# Substitutions in a nanobody directed at a Paenibacillus DMP19 domain protein

The target is the DNA mimic protein DMP19 C-terminal domain-containing protein from Paenibacillus, or possibly one domain of it: MLEQVSDSKRYKGEIKIIFSKDYIFQRYDTDREKISEMLIAMSRNNRTFESLNESERTLSLACRLDGEIGNGGLSQYFLNSEGVYIEETIKCLQSLNAHEHRKIFDQASTAYLSNEDEETKYKYWSDLTEKYDRIDYNLIYKLLIEFVRNHWNDFE

The starting binder is a nanobody of 118 residues: QVQLQESGGGLVQAGGSLRLSCAASGYTFSTSTMGWYRQAPGKEREFVAAISFVGSTRYADSVKGRFTISRDNAKNTVYLQMNSLKPEDTAVYYCAAYDTSGPVKVYWGQGTQVTVSS

Numbering runs sequentially along each chain and follows no antibody convention. The site is largely helical, with acidic groups at target E87, D106 and E116 and an uncharged patch around target T110, A111 and L113. The binder's CDR2 lies against target D106 and T110, CDR1 and CDR3 meet at target L113, and the framework reaches target S114 to E116. All structures and changes in binding are computed rather than measured. Each round is compared with the reference, the best design up to that point.

## Round 1: Y98W and P103L

The Y98W/P103L variant is predicted to bind far less strongly than the starting design, which remains the reference. In CDR3, Y98 rests on target L113 and P103 grazes target V84. Both replacements are bulkier and may crowd the loop, but the variant cannot be placed reliably, so its contacts are unknown.

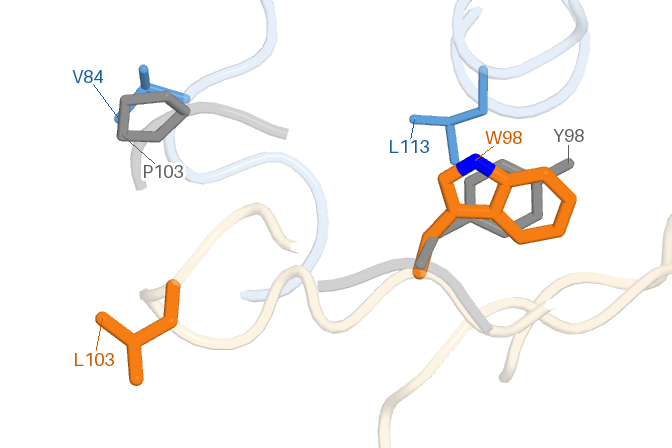
Y98W and P103L are superimposed on the earlier pose near target V84 and L113, with old side chains in gray, new ones in orange and target residues in blue. Throughout, dashed lines are the polar contacts of just the one model drawn; some don't hold up in repeat predictions, and the text doesn't count them.

## Round 2: T33V and A50Q

T33V with A50Q is a large predicted loss for binding and is discarded. T33 in CDR1 lies against target L113, while A50 in CDR2 just reaches target T110. No dependable pose emerges. Valine is close to threonine in size, so the much longer glutamine is the likelier obstruction, although neither is tested alone.

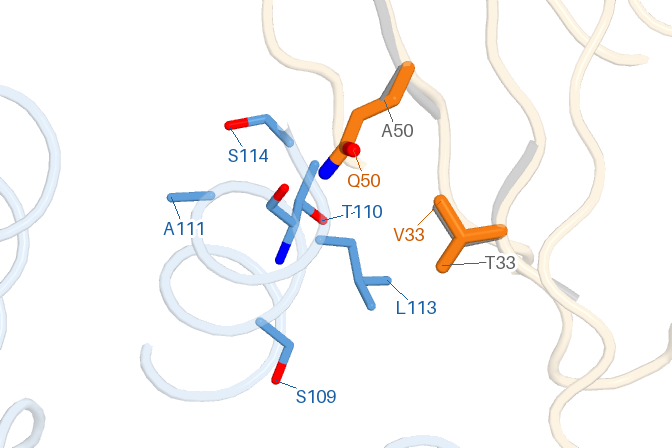
T33V and A50Q are overlaid on the earlier pose beside target T110 and L113.

## Round 3: R58N and S101I

R58N with S101I is modelled as strongly affinity-reducing, and the reference stands. R58 in CDR2 stretches across target T110, A111 and Y124 and forms a salt bridge with target E116. S101 in CDR3 only brushes target V84 and Y85. Asparagine lacks arginine's reach and charge, which may explain why the variant finds no convincing placement.

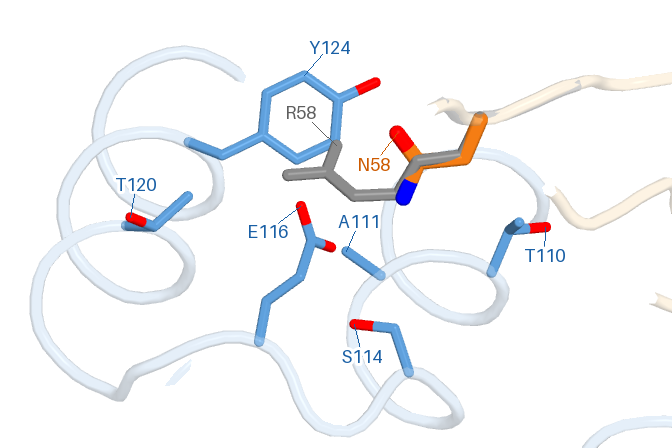
R58N is laid onto the earlier pose near target T110, E116 and Y124.

## Round 4: S52T and R58K

What S52T and R58K produce is much weaker predicted binding, and neither is kept. Both CDR2 substitutions are conservative, yet the pose becomes uncertain. Threonine's extra methyl may disturb the hydrogen bond from binder S52 to target D106, or lysine, despite retaining the charge, may substitute poorly for arginine's flat guanidinium group.

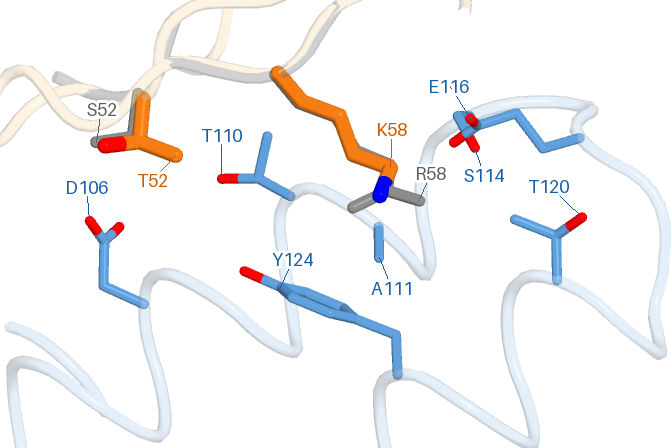
R58K and S52T are superimposed on the earlier pose near target D106, E116 and Y124.

## Round 5: F53V and R58H

The F53V/R58H variant is expected to bind far less strongly and is set aside. F53 in CDR2 covers target E87, I90 and K91, a span that valine is unlikely to match, and histidine is shorter than R58 and mostly uncharged. Without a trustworthy pose, the loss cannot be traced to either.

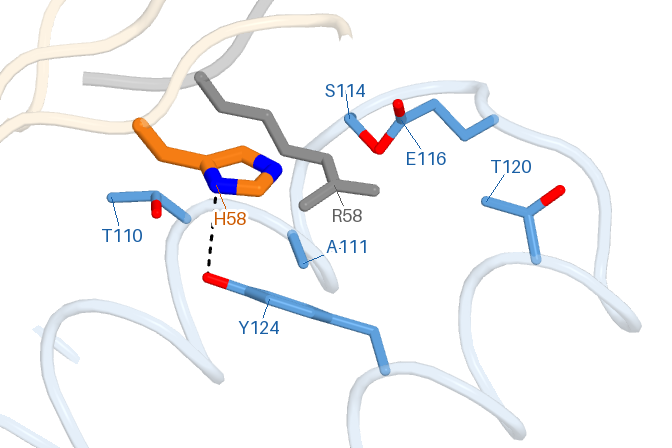
R58H is shown with target T110, A111, E116 and Y124.

## Round 6: V54Y and R58Y

V54Y with R58Y is a large predicted gain for binding and becomes the reference. Where V54 in CDR2 meets only target D106, Y54 also reaches target I90 and Q94, hydrogen bonding to the latter. Y58 gives up the salt bridge but lies across target T110, A111, S114, E116 and Y124.

Elsewhere, binder S56 settles against target D106 and Q107, binder F53 leaves target E87 and I90, and binder R45 loses its backbone hydrogen bond to target N115. Broad aromatic packing appears to outweigh these losses, although the share owed to each tyrosine is unknown.

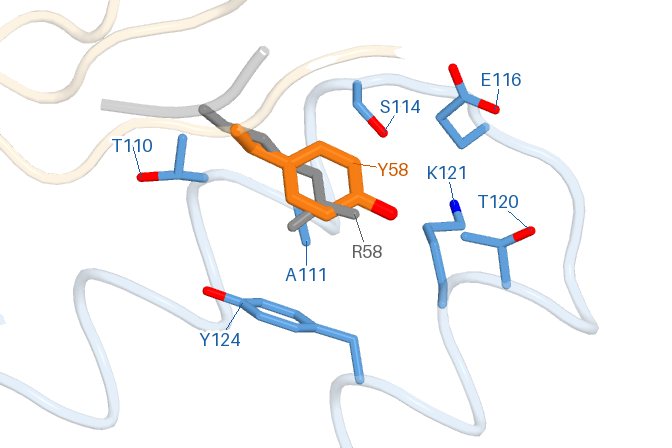
R58Y is shown with target T110, A111, S114, E116 and Y124.

## Round 7: Y98K and V106T

Y98K with V106T is computed to be affinity-enhancing, and both CDR3 substitutions are carried forward. In the reference, Y98 touches target L113 and hydrogen bonds to its backbone, and K98 does the same, as its hydrocarbon stem and amino group allow. Binder position 106 has no consistent target contact before or after. The contacts therefore leave the gain unexplained.

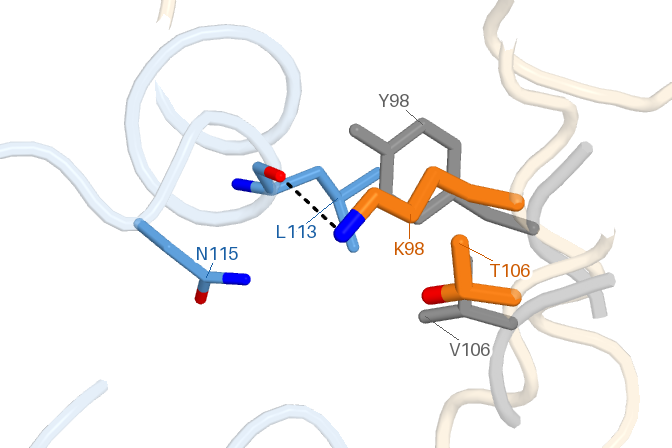
Y98K and V106T appear with target L113 and N115.

## Round 8: A50S and Y54N

A50S and Y54N produce much weaker modelled binding and are dropped. Binder S50 skims target T110 as the alanine does. N54, however, only grazes target I90, R102 and D106, whereas Y54 sits firmly on target I90, Q94 and D106. Binder S56 also parts from target Q107. Removal of the aromatic ring is the more plausible cause.

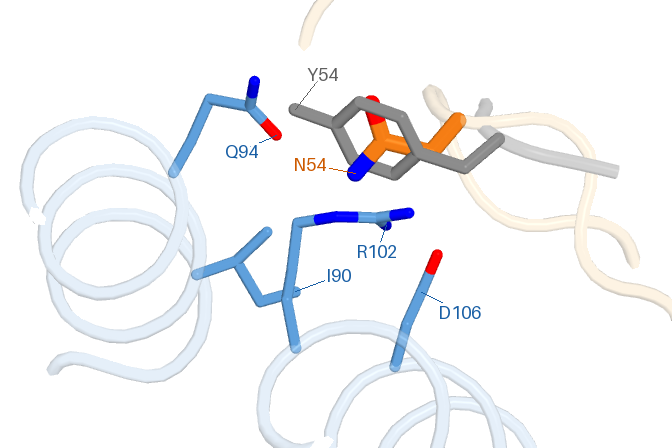
Y54N is drawn with target I90, Q94, R102 and D106.

## Round 9: S52I and V104P

The S52I/V104P variant is predicted to bind far less strongly, leaving the reference unchanged. Isoleucine cannot reproduce the hydrogen bond from binder S52 to target D106, and proline may distort CDR3 where V104 leans on target L113. Either could account for the absence of a well-defined pose.

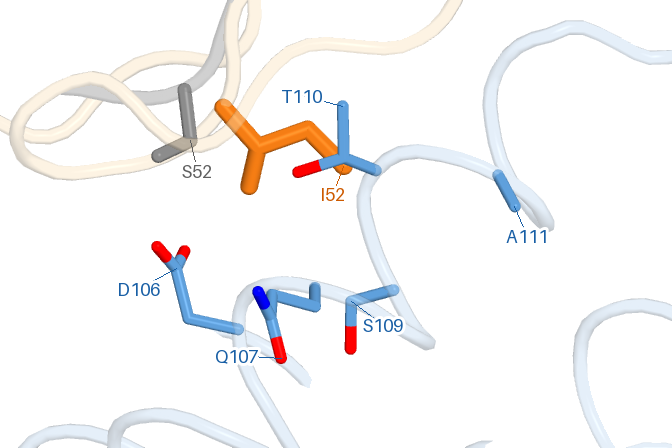
S52I is overlaid on the earlier pose near target D106, Q107 and T110.

## Round 10: T57I and D99R

T57I with D99R is a predicted gain for binding, and both enter the reference. Position 57 in CDR2 stays in marginal contact with target T110 and Y124. In CDR3, D99 holds a negative charge close to target E87, whereas R99 has no lasting target contact.

New hydrogen bonds appear alongside it, joining the backbones of binder T100 and G102 to those of target I86 and Y85, respectively, and binder S101 to target E88. Relief of repulsion may let the loop settle onto this acidic stretch, though a contribution from I57 cannot be excluded.

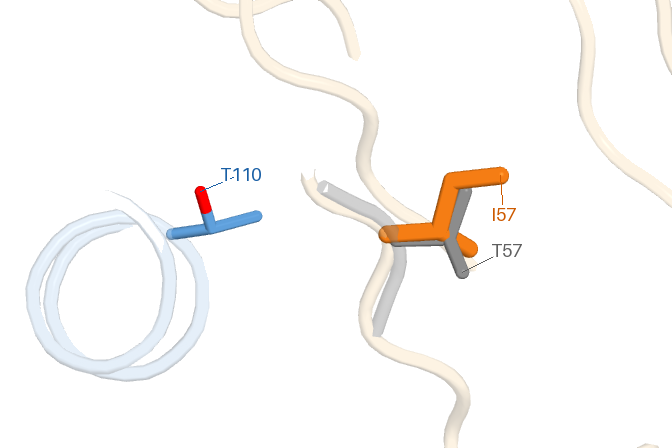
T57I is shown beside target T110.

## Round 11: Y58V and G102M

Y58V with G102M is modelled as sharply affinity-reducing and is not retained. Binder V58 keeps target T110 and A111 but loses target S114, Y124 and the hydrogen bond that Y58 now makes to target E116. In CDR3, M102 lies on target V84 and Y85, replacing glycine's backbone hydrogen bonds to target Y85 and E88. The backbone bonds from binder T100 to target I86 and E87 also disappear, so both loops probably contribute.

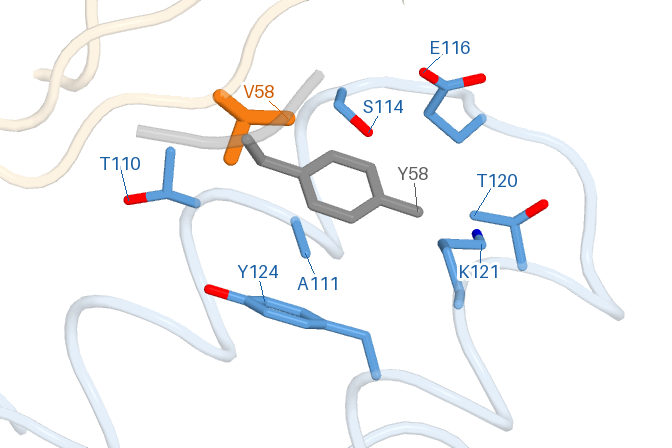
Y58V appears with target T110, A111, S114, E116 and Y124.

## Round 12: S52R and S56E

What S52R and S56E produce is far weaker predicted binding, so the reference holds. Both CDR2 serines hydrogen bond to target D106. The variant has no reliable placement, plausibly because arginine is too large here and glutamate brings a like charge toward the target's aspartate.

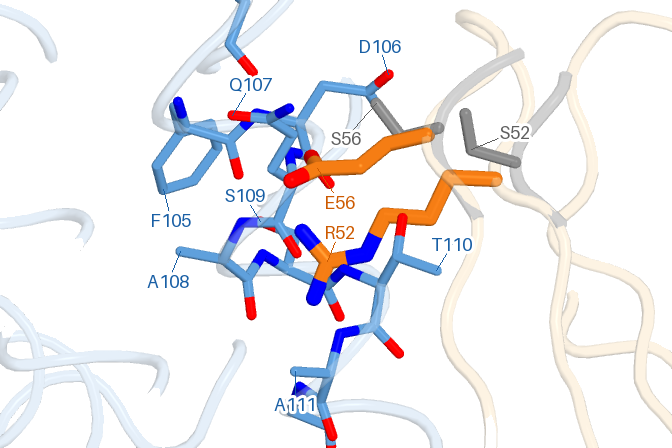
S56E and S52R are laid onto the earlier pose near target K103, D106 and Q107.

## Round 13: S56Y and K98P

The S56Y/K98P variant is expected to bind much less strongly and is discarded. Binder Y56 contacts target K103, D106 and Q107 but lacks serine's hydrogen bond to the aspartate. Binder P98 still touches target L113 but cannot donate a hydrogen bond to its backbone. Binder Y54 gains contacts with target Q94 and R102, apparently too little compensation for the two lost bonds.

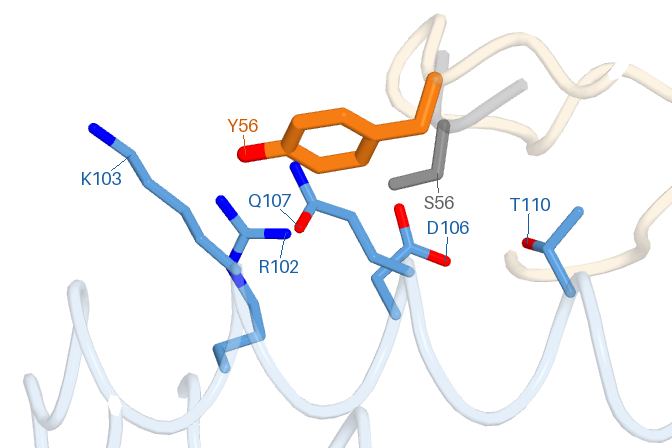
S56Y is drawn with target K103, D106 and Q107.

## Round 14: T33S and V104L

T33S with V104L is a large computed loss for binding, and neither is kept. Lacking threonine's methyl, binder S33 scarcely reaches target L113, while binder L104 retains that residue and adds target G83. Looser packing around the target's leucine may matter, but such modest changes do not fully explain so large a loss.

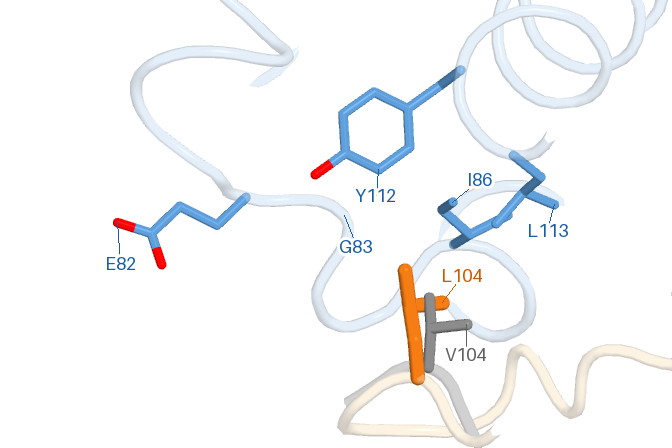
V104L is shown with target G83, I86 and L113.

## Round 15: T33A and Y58N

T33A with Y58N is predicted to be strongly affinity-reducing, and the reference stands. Binder A33 makes only glancing contact with target L113. Binder N58 keeps target T110 and A111, hydrogen bonding to the latter's backbone, but loses target S114, E116 and Y124. As in rounds 11 and 14, smaller side chains seem to cover too little of this surface.

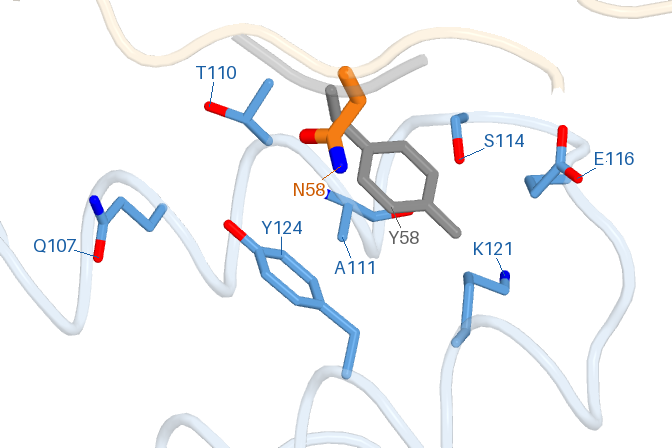
Y58N appears with target T110, A111, E116 and Y124.

## Round 16: A50P and S101T

A50P and S101T produce weaker predicted binding, by a more moderate margin, and are dropped. Binder P50 gains packing against target T110 and S114, but framework Y37 loses its hold on target S114 and binder K98 its hydrogen bond to target L113. Binder T101 stays against target E87 without bonding to target E88. New hydrogen bonds from binder S32 and Y54 to target E87 and Q94, respectively, seem insufficient to offset this.

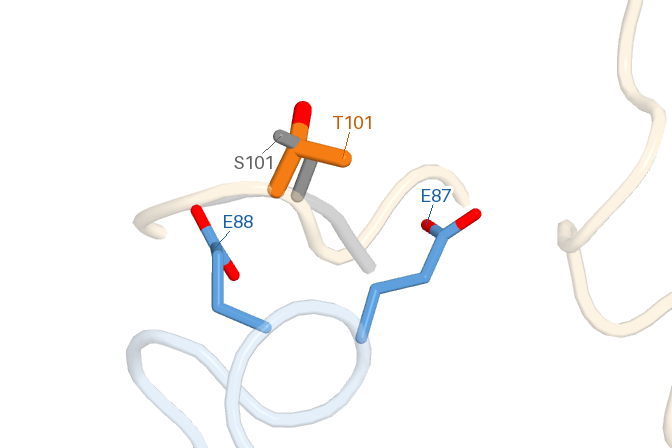
S101T is drawn beside target E87 and E88.

## Round 17: S56Y and S101K

The S56Y/S101K variant is predicted to bind far less strongly and is not adopted. Binder Y56 abandons target D106, lying instead on target Q107 and T110 and hydrogen bonding to target Y124. Despite its complementary charge, binder K101 only brushes target E87 and E88, forfeiting serine's hydrogen bond. Both S56Y variants lose the bond to target D106 and the contact between binder Y58 and target T110, suggesting that a ring fits poorly at position 56.

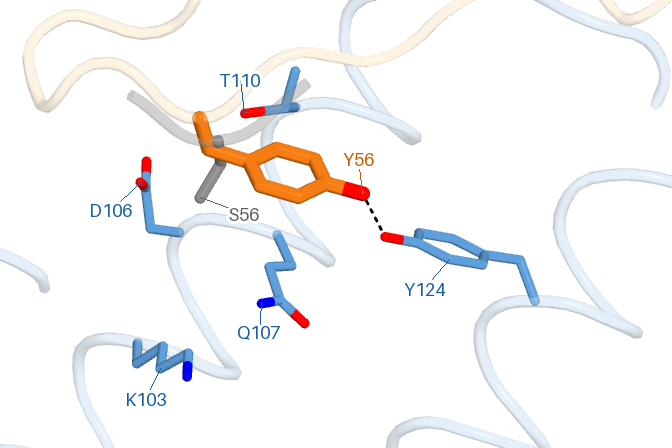
S56Y is shown with target D106, Q107, T110 and Y124.

## The design carrying V54Y, T57I, R58Y, Y98K, D99R and V106T

The best design overall combines the substitutions of rounds 6, 7 and 10: QVQLQESGGGLVQAGGSLRLSCAASGYTFSTSTMGWYRQAPGKEREFVAAISFYGSIYYADSVKGRFTISRDNAKNTVYLQMNSLKPEDTAVYYCAAKRTSGPVKTYWGQGTQVTVSS

Its interface is modelled with confidence, and it is predicted to bind far more strongly than the starting nanobody.

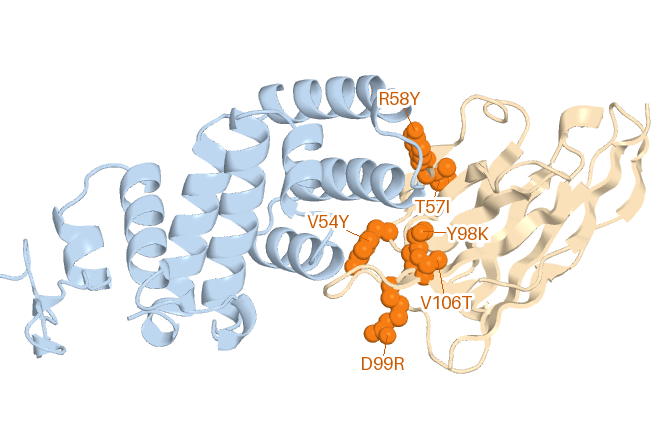
The final complex has the target in pale blue and the binder in pale orange, with side chains that differ from the start as orange spheres.

Because every substitution comes paired with another, preferences at single positions remain inferences. In CDR2, the predictions favor tyrosines at binder positions 54 and 58, the first against target I90 and D106, the second spanning target T110, A111, S114, E116 and Y124. They also favor small hydroxyl side chains at binder positions 52 and 56, where serines hydrogen bond to target D106. Target L113 is best surrounded by binder T33, K98, T100 and V104, with framework Y37 and F47 covering the adjacent target S114.

Near target E87 and E88, the predictions favor a CDR3 without a negative charge at position 99 and with T100, S101 and G102 free to hydrogen bond. They disfavor shrinking binder positions 33, 54 or 58, enlarging positions 50, 52 or 56, and introducing proline at the interface. Above all, they favor added packing that leaves the hydrogen bonds to target D106 and to the target Y85 to E88 stretch intact.